# Reading a Binder Interface on a COQ10 START-Domain Protein

## The two partners and how they meet

The target was a coenzyme Q-binding protein, a COQ10 START domain-containing protein from Cyanophyceae; the chain shown may be one domain of it.

Target sequence: MMVQSSSWRQPNNRPGAKAAPTHRPVEISTEQGQGRQRRILASVEIPRPVEQVWHVLTDYEHLADFIPNLARSRQLPHPHGGIRLEQLGTQCFLSIKFCARVVLDMRELFPQELRFSMVEGDFKEFWGAWRLHPLSQADGTGTRLDYELMVLPLATMPIPLIEQHLCRNLRQNLLAICDRTLVCFDPPS

The binder was a minibinder of 85 residues, built from short helices.

Starting design: MSELKEIFSEISEDEFKAVLKKYPKGALKKKDIEKVAKKLFKKIDDEAKSPKEVKEVFKSTYKEADEKEQAVILLIAEELRDLLQ

Here is the predicted structure of the unmutated complex.
Amino acid sequence: MMVQSSSWRQPNNRPGAKAAPTHRPVEISTEQGQGRQRRILASVEIPRPVEQVWHVLTDYEHLADFIPNLARSRQLPHPHGGIRLEQLGTQCFLSIKFCARVVLDMRELFPQELRFSMVEGDFKEFWGAWRLHPLSQADGTGTRLDYELMVLPLATMPIPLIEQHLCRNLRQNLLAICDRTLVCFDPPS
Amino acid sequence: MSELKEIFSEISEDEFKAVLKKYPKGALKKKDIEKVAKKLFKKIDDEAKSPKEVKEVFKSTYKEADEKEQAVILLIAEELRDLLQ
Repeated sequence: MMVQSSSWRQPNNRPGAKAAPTHRPVEISTEQGQGRQRRILASVEIPRPVEQVWHVLTDYEHLADFIPNLARSRQLPHPHGGIRLEQLGTQCFLSIKFCARVVLDMRELFPQELRFSMVEGDFKEFWGAWRLHPLSQADGTGTRLDYELMVLPLATMPIPLIEQHLCRNLRQNLLAICDRTLVCFDPPS
Repeated sequence: MSELKEIFSEISEDEFKAVLKKYPKGALKKKDIEKVAKKLFKKIDDEAKSPKEVKEVFKSTYKEADEKEQAVILLIAEELRDLLQ
């Protein structure tokens, strides 16, 4: 029985809450690129195999069920047979949206890397990757989930606010991914 | 309103109430909010590199604004309070 195929479940079927999955907080850092370009790096450790984390990340049509700042995540037709997503944020700051809409092309290298690049959306540049690294732990396997984002905001978006907004959303998103993985794959005791 | 006092420490609570009473929620048009936000955000992008400096731009812009723009600045600060600390 493959952990990837046989243990994945719809999350609304999970009984009872487990102990907090975020004993290690999300690590986030930013680096300045050229001009207004920023590189954002984030990392979290999840006490589950990489295949389980991968299934959570690639359940594209259900990401909005558990990602708190995501109103919609939907696959679109791709002109060349690839994976294209439309993602809409839930936050509208006084009709001024910081990450309201992106259309992303995804490239999957199961189970190690999920690349994305923006085809269109509310940024000048938006691309990067999720990277999954297996960890050995005393009581089982784990995953270090790394996220890298290169972003160039629109000229009307102040860098200090957009950077803090993206980092806050990213922290919430990584914690939600950890929680979802534990709920979807956590065996009953 | 206590989060706004953290940002605008030199503005009295009575002044806050007077500005917000004159321009309650819904009295401010979308275009007025966008105009003030565009100006404010450009000033932030030009002048601030830290949350403390962002707060200073909010304060200085408020002091120079008319009552309607002051109400918009307070509305923006309330909506962004988590980002302003």

Helices 3 and 5 of the binder made the contacts. On helix 3, Lys30, Ile33 and Ala37 lay along the target's Ser95, Leu94 and Ile96. Phe41 reached Ile96, Phe98, Pro158 and Leu161, while Ile44 sat on Pro158 and Pro160. Asp45 paired its charge with the target's Arg36 and hydrogen-bonded to the backbone of Ile159.

On helix 5, Leu75, Ile76 and Glu79 leaned on the target's Leu94, and Leu80 on Phe93. Asp82 formed a salt bridge with Arg168, and Leu83 touched Gln164 and His165. The surface to be matched was therefore mostly greasy, with a few charged and polar points.

Everything here is computed, structures and outcomes alike: a change in binding means a shift in how favorably a structure prediction model judged the interface, not a laboratory measurement. Each mutant was built on the current lead, the best design so far.

## The end of helix 5 and the Arg36 corner

The first mutant combined Lys25Arg and Leu83Ile. Adding the pair was predicted to make binding tighter, and it became the current lead. Residue 25, in a loop, had no steady target contact before or after. Ile83 kept its backbone hydrogen bond to Gln164 and its packing on His165, and added Phe93 and Phe98. Binder Val54 also gained Leu161. The extra greasy contact plausibly helped, though the two mutations were not separated.

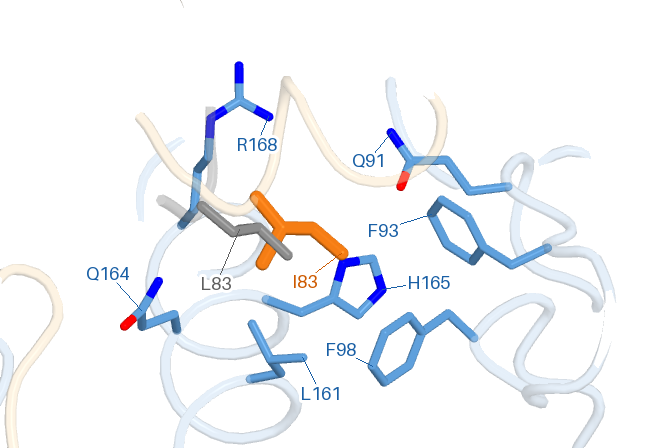
Close-up of Leu83Ile, with the old side chain in gray, the new one in orange and target residues including Phe93, Phe98, Gln164 and His165 in blue. Here and below, any dashes link polar atoms that lie close in one sampled model; the text follows the consensus of the predictions, so the two can differ.

The next mutant carried Asp45Asn and Asp82Glu. According to the prediction, it bound the target far worse than the current lead, which stayed in place. Asp45 had held Arg36 by charge, packed on Pro158 and bonded to the backbone of Ile159; Asp82 had made a backbone hydrogen bond to Arg168. Asn45 lacks the charge, and Glu82 keeps it on a longer side chain. The model gave no reliable placement for the mutant, so the contacts could not say which mutation mattered.

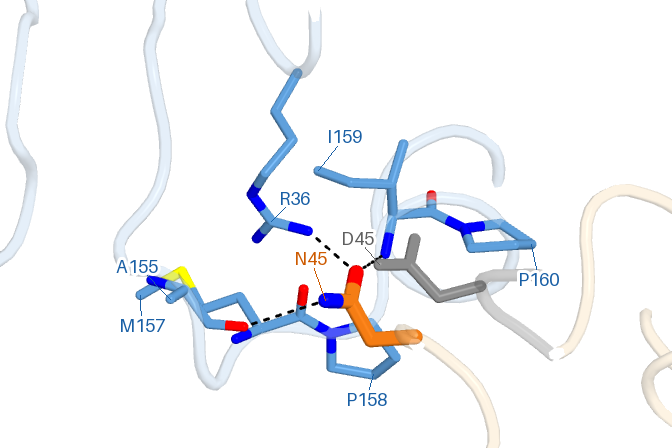
Close-up of Asp45Asn beside the target's Arg36, Pro158 and Ile159.

## Helix 3 and helix 5 across the Phe93 loop

Glu34Phe, Glu79Lys and Ile83Val were then assessed together; the binder was predicted to underperform the current lead by a wide margin, and the lead stood. Glu34 had packed on the target's Ser95, Glu79 on Phe93, and Ile83 on Phe93, Phe98 and His165. No trustworthy pose remained to show what replaced them. Lys79 reversed a charge and Val83 offered less greasy surface; either might have contributed.

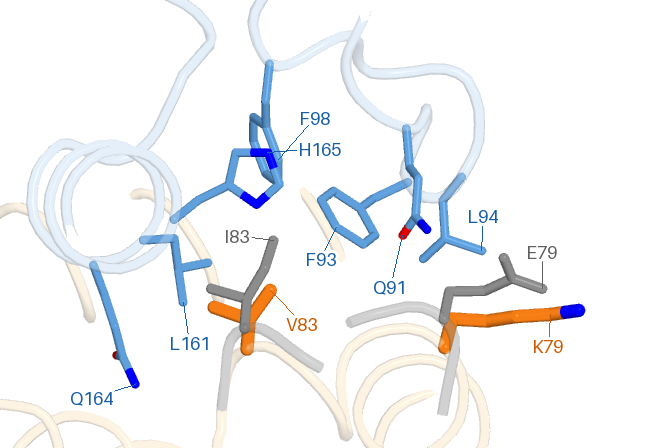
Close-up of Ile83Val and Glu79Lys, with target residues including Phe93, Leu94, Phe98 and Gln164.

Another mutant paired Ile44Phe with Glu79Asp. The predicted binding outcome, with the current lead as the point of comparison, was a large loss, so neither mutation was kept. Ile44 had nestled against Pro158, Pro160 and Leu161, and Glu79 against Phe93. Phe44 is bulkier and Asp79 shorter, so a poor fit in size is a reasonable guess at either site, but the model settled on no dependable pose.

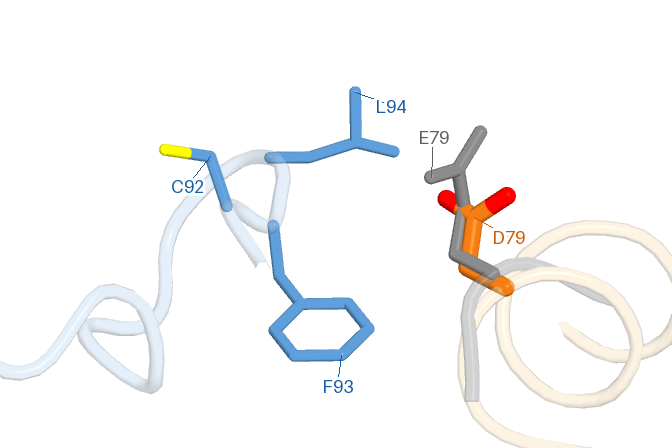
Close-up of Glu79Asp, laid onto the earlier design's pose, near the target's Cys92, Phe93 and Leu94.

Glu10Asp came together with Asp45Gln. The effect on predicted binding was strongly detrimental, and the lead was unchanged. Residue 10 had no steady target contact. At position 45, glutamine is uncharged and longer than aspartate; the extra length may have suited the space beside Arg36 and Pro158 poorly. The interface was again not confidently placed, so this remains tentative.

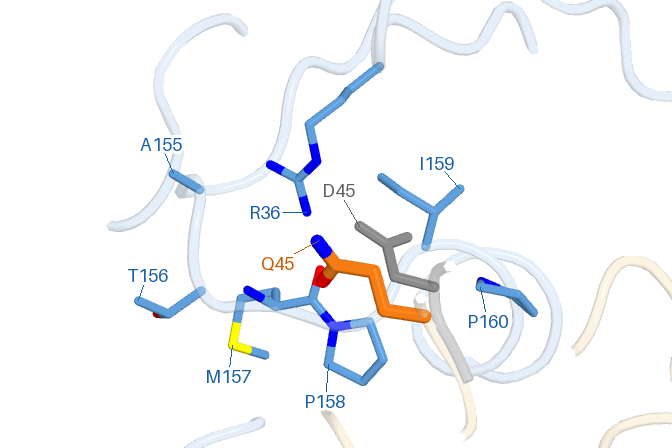
Close-up of Asp45Gln, with the target's Arg36, Pro158 and Ile159 among the residues drawn.

## Helix 4 and the target helix from Ile159 to Arg168

The next mutant held Pro51Ile, at the start of helix 4, and Asp82Ile, on helix 5. Adding both was predicted to make binding much tighter, and this became the current lead. Ile51 still packed on Gln164. Ile82 exchanged a backbone hydrogen bond to Arg168 for packing against that residue. Nearby, Val54 gained Pro160 and Ile83 gained Leu161. More greasy surface against this helix probably helped, but the credit belongs to the pair.

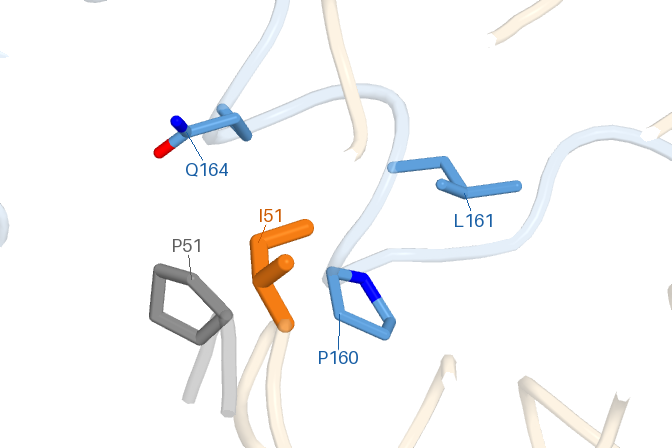
Close-up of Pro51Ile against the target's Pro160, Leu161 and Gln164.

Ile51Val and Leu84Phe followed. According to the prediction, this mutant bound far worse than the current lead and was set aside. Yet Val51 still packed on Gln164, Phe84 packed on Leu161 where leucine had only brushed it, and Glu79 gained a hydrogen bond to Ser95. The listed contacts do not explain the loss.

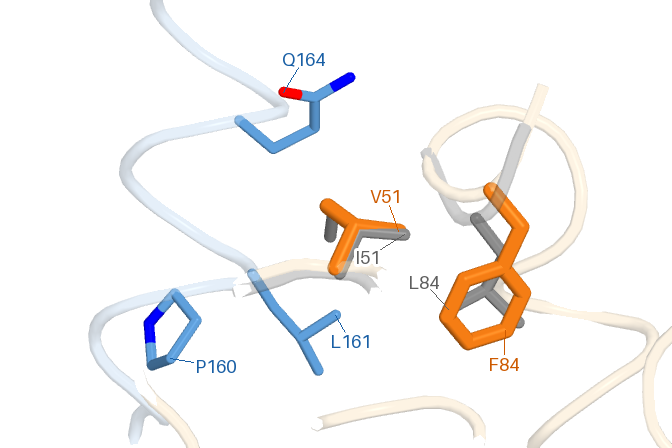
Close-up of Ile51Val and Leu84Phe near the target's Pro160, Leu161 and Gln164.

Ile82Lys and Ile83Asn were assessed next; the binder was predicted to fall far short of the current lead, which was retained. Ile82 had packed on Arg168, and Ile83 on Phe98, Leu161, Gln164 and His165. Lysine brings a positive charge toward an arginine, and asparagine puts a polar group in a largely greasy spot, so both are plausible culprits. No reliable pose survived to test that.

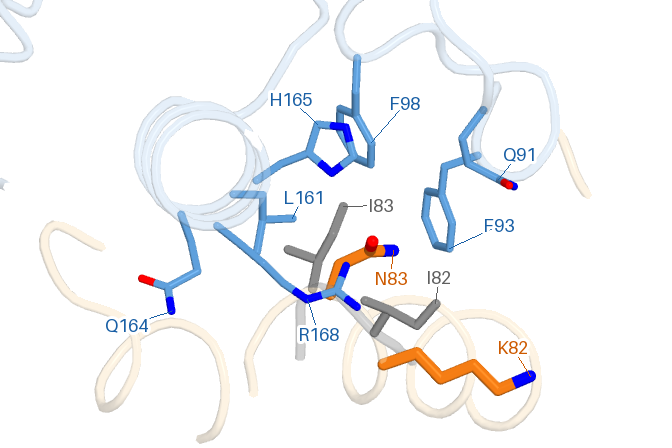
Close-up of Ile83Asn and Ile82Lys, with target residues including Phe98, Leu161, His165 and Arg168.

## Helix 3 from Lys97 to Arg36

Lys30Glu was joined by Asp45Asn. The predicted binding outcome, measured against the current lead, was a wash, and the lead was kept. Glu30 formed a salt bridge with the target's Lys97. Asn45 gave up the salt bridge to Arg36 and the packing on Pro158, but bonded to the backbones of Met157 and Ile159. Phe41 lost Leu161. Gains and losses may simply have balanced.

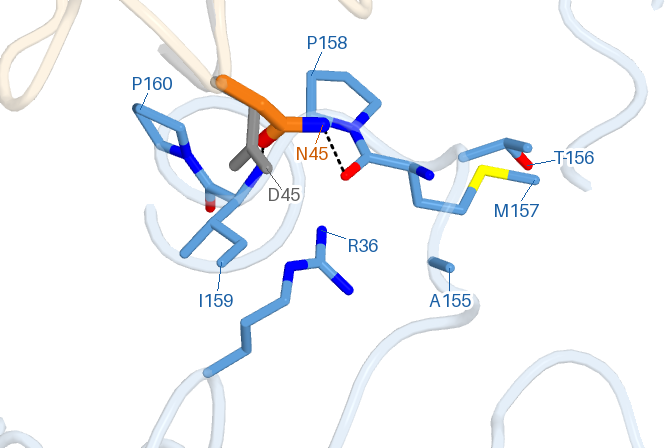
Close-up of Asp45Asn, with the target's Arg36, Met157, Pro158 and Ile159 among the residues drawn.

A triple mutant brought in Asp45Leu, Glu79Met and Leu80Trp. The effect on predicted binding was severely detrimental, and the lead did not change. Asp45 had held Arg36 and the Ile159 backbone; Glu79 and Leu80 had both packed on Phe93. Leu45 can make neither a salt bridge nor a side-chain hydrogen bond, which may have hurt, but three mutations and no trustworthy pose leave the cause open.

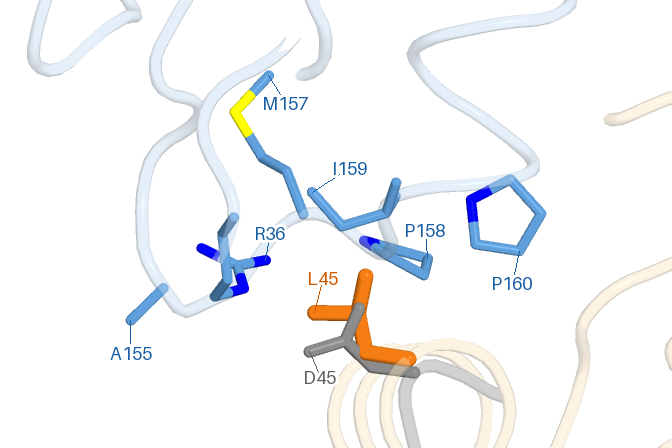
Close-up of Asp45Leu, laid onto the earlier design's pose, near the target's Arg36, Pro158 and Ile159.

Ala37Arg, Asp45Asn and Arg81Ser were introduced together. Adding them was predicted to make binding tighter, and the mutant became the current lead. Arg37 packed on Ile96, which alanine had only grazed. Asn45 hydrogen-bonded to Arg36 in place of the salt bridge, losing Pro158 and the Ile159 backbone. Residue 81 had no steady contact either way. Elsewhere, Ile51 gained Pro160 and Glu79 gained hydrogen bonds to Ser95, while Ile83 lost Phe98. The longer side chain at 37 may have helped, but nothing isolates it.

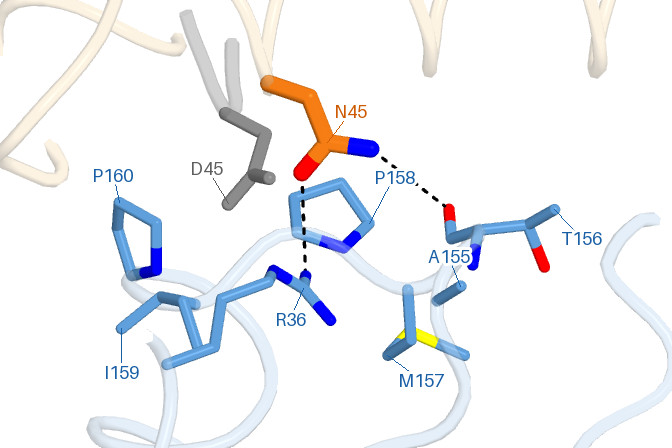
Close-up of Asp45Asn beside the target's Arg36, Thr156, Met157 and Pro158.

## Helix 5 over the loop, and its neighbors

Glu79Tyr was combined with Leu84Phe. According to the prediction, the mutant bound far worse than the current lead, so the lead stood. Glu79 had hydrogen-bonded to Ser95 and to the backbones of Leu94 and Ser95. Tyr79 packed on Phe93 and Ile96 but made none of those bonds, a likely part of the cost. Phe84 did gain Leu161 and Gln164, while Ile82 lost Arg168 and Leu80 traded Phe93 for Phe98.

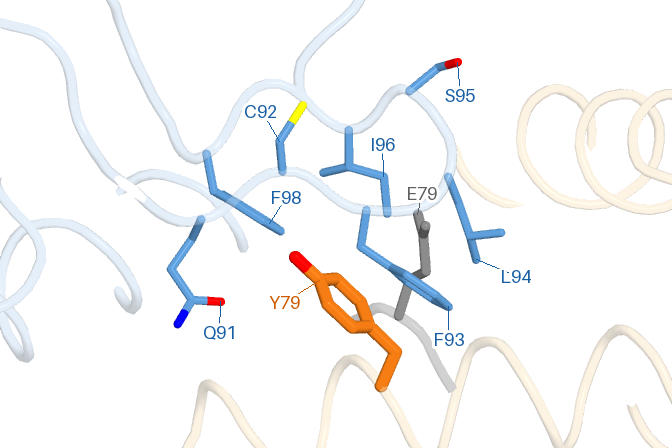
Close-up of Glu79Tyr, with the target's Phe93, Leu94, Ser95 and Ile96 among the residues drawn.

Phe41Tyr and Ile83Trp were assessed as a pair; the binder was predicted to underperform the current lead, which was kept. Tyr41 held Ile96 and Pro158 but lost Leu161; Trp83 held Phe93, Leu161 and His165 but lost Gln164. Arg37 also came away from Ile96, although Asn45 gained bonds to the backbones of Met157 and Ile159. Tyrosine's polar hydroxyl may have been unwelcome in greasy surroundings.

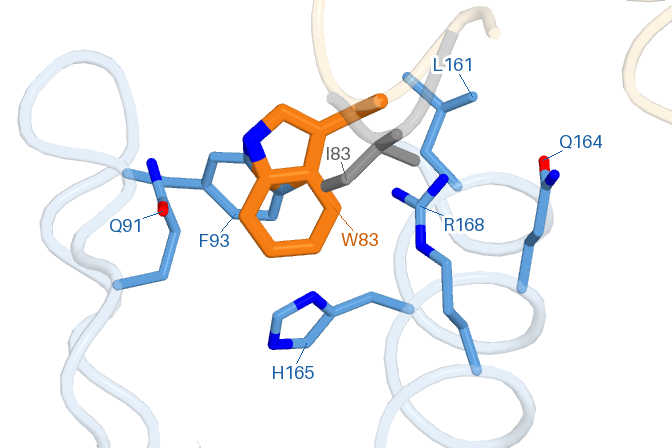
Close-up of Ile83Trp near the target's Phe93, Leu161, Gln164 and His165.

Ile51Leu arrived with Leu75Trp. The predicted binding outcome, against the current lead, was a large loss, and neither was carried forward. Leu51 kept Gln164 but lost Pro160 and Leu161, so its differently branched side chain may have fitted less well. Residue 75 had no steady target contact before or after. Ile33 also lost Ser95, and Phe41 lost Leu161.

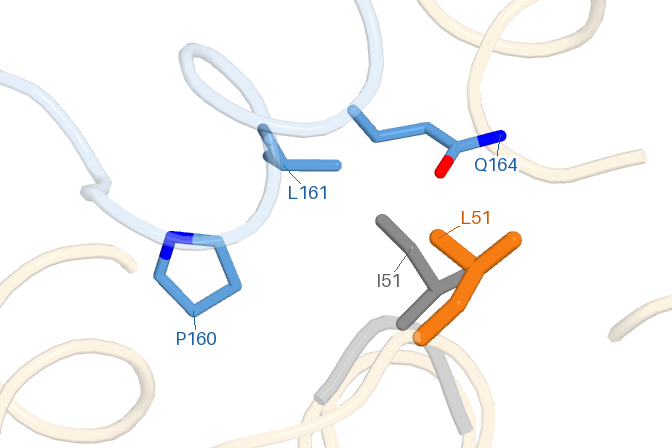
Close-up of Ile51Leu against the target's Pro160, Leu161 and Gln164.

Ser50Ala, Leu75Asp and Gln85Lys formed the next mutant. The effect on predicted binding was strongly detrimental, leaving the lead as it was. Ser50 had only skimmed Pro160, Gln85 had only skimmed Gln164, and Leu75 had no steady contact. Such slight contacts do not account for so large a drop, and the model offered no dependable pose.

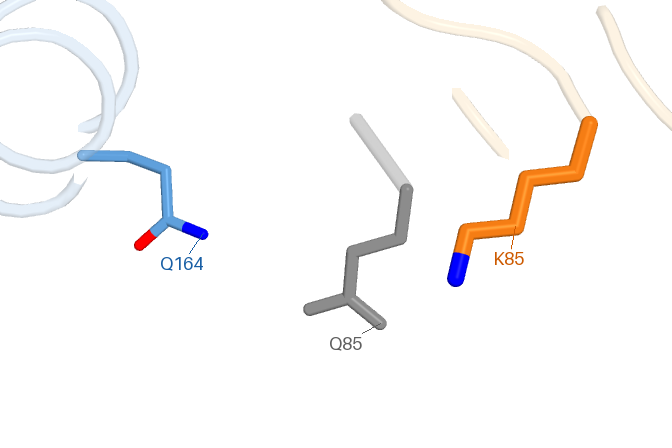
Close-up of Gln85Lys, laid onto the earlier design's pose, near the target's Gln164.

## The end of helix 3 and the loop beyond

Asp14Glu and Ile44Met were tried together. Adding them was predicted to make binding tighter, and the mutant became the current lead. Residue 14, on helix 2, had no steady target contact in either form, and Met44 packed on Pro158 just as isoleucine had. The contacts show that methionine was accommodated, not why the prediction improved.

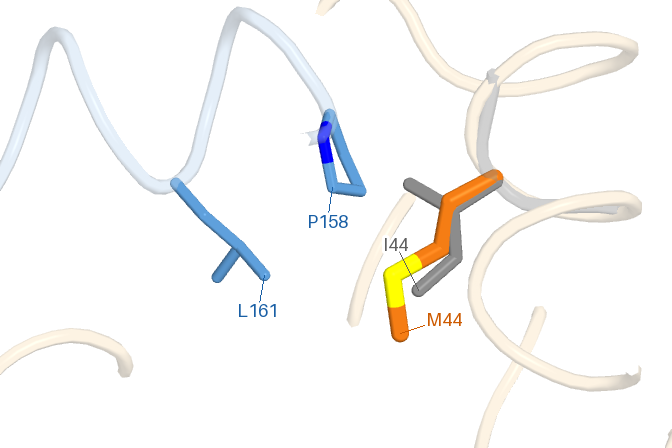
Close-up of Ile44Met beside the target's Pro158 and Leu161.

Ala48Val and Ser50Lys changed the loop after helix 3. According to the prediction, this mutant bound far worse than the current lead and was not adopted. Val48 packed more firmly on Pro160, and Lys50 still only skimmed it. However, Val54 lost Pro160, Ile83 lost Leu161, and Asn45 lost its bond to the backbone of Thr156. Bulk in the loop may have disturbed these neighbors.

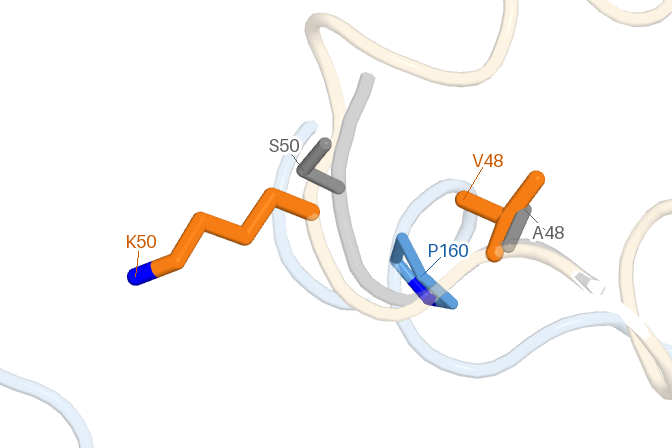
Close-up of Ala48Val and Ser50Lys near the target's Pro160.

The best design overall was therefore the mutant that introduced Asp14Glu and Ile44Met, predicted to bind far better than the starting design.

Final design: MSELKEIFSEISEEEFKAVLKKYPRGALKKKDIEKVRKKLFKKMNDEAKSIKEVKEVFKSTYKEADEKEQAVILLIAEELSIILQ

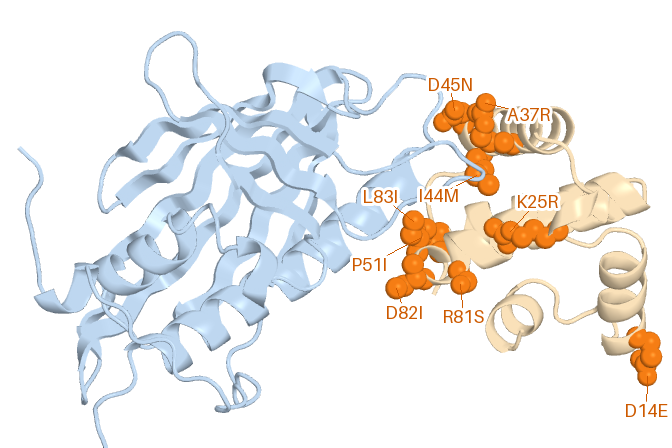
The whole final complex, with the target in pale blue, the binder in pale orange and the side chains that differ from the start as orange spheres.

## What this target wants from a binder

The predictions favor a greasy core with well-placed polar contacts around it. Isoleucine at 51 and 83, with Val54, covers the target's Pro160, Leu161 and Gln164; Ile83 also reaches Phe93 and His165. Valine or leucine at 51, and valine, asparagine or tryptophan at 83, appeared only in mutants predicted to be worse, always with other mutations. Ile82 suits Arg168 in the model, while glutamate and lysine there came in losing combinations.

On helix 3, Phe41 fills the space between Ile96 and Leu161, and position 44 accepts isoleucine or methionine against Pro158. Position 45 favors a short side chain that can hydrogen-bond: aspartate and asparagine both appeared in leads, although asparagine also appeared in a poor pair. Arg37 can lie on Ile96, and Glu34 pairs with Lys97 in the final model. Lys30 sits near that same lysine, an unfavorable match of charges, yet Lys30Glu brought no net gain in its one pairing.

Glu79 deserves the most caution. It packs on Phe93 and hydrogen-bonds along Leu94 and Ser95, and every mutant that replaced it was predicted to be far worse, though never by that change alone. The predictions also advise against Phe84 and added bulk in the loop at 48 and 50, with the same reservation: these mutations were never tested singly.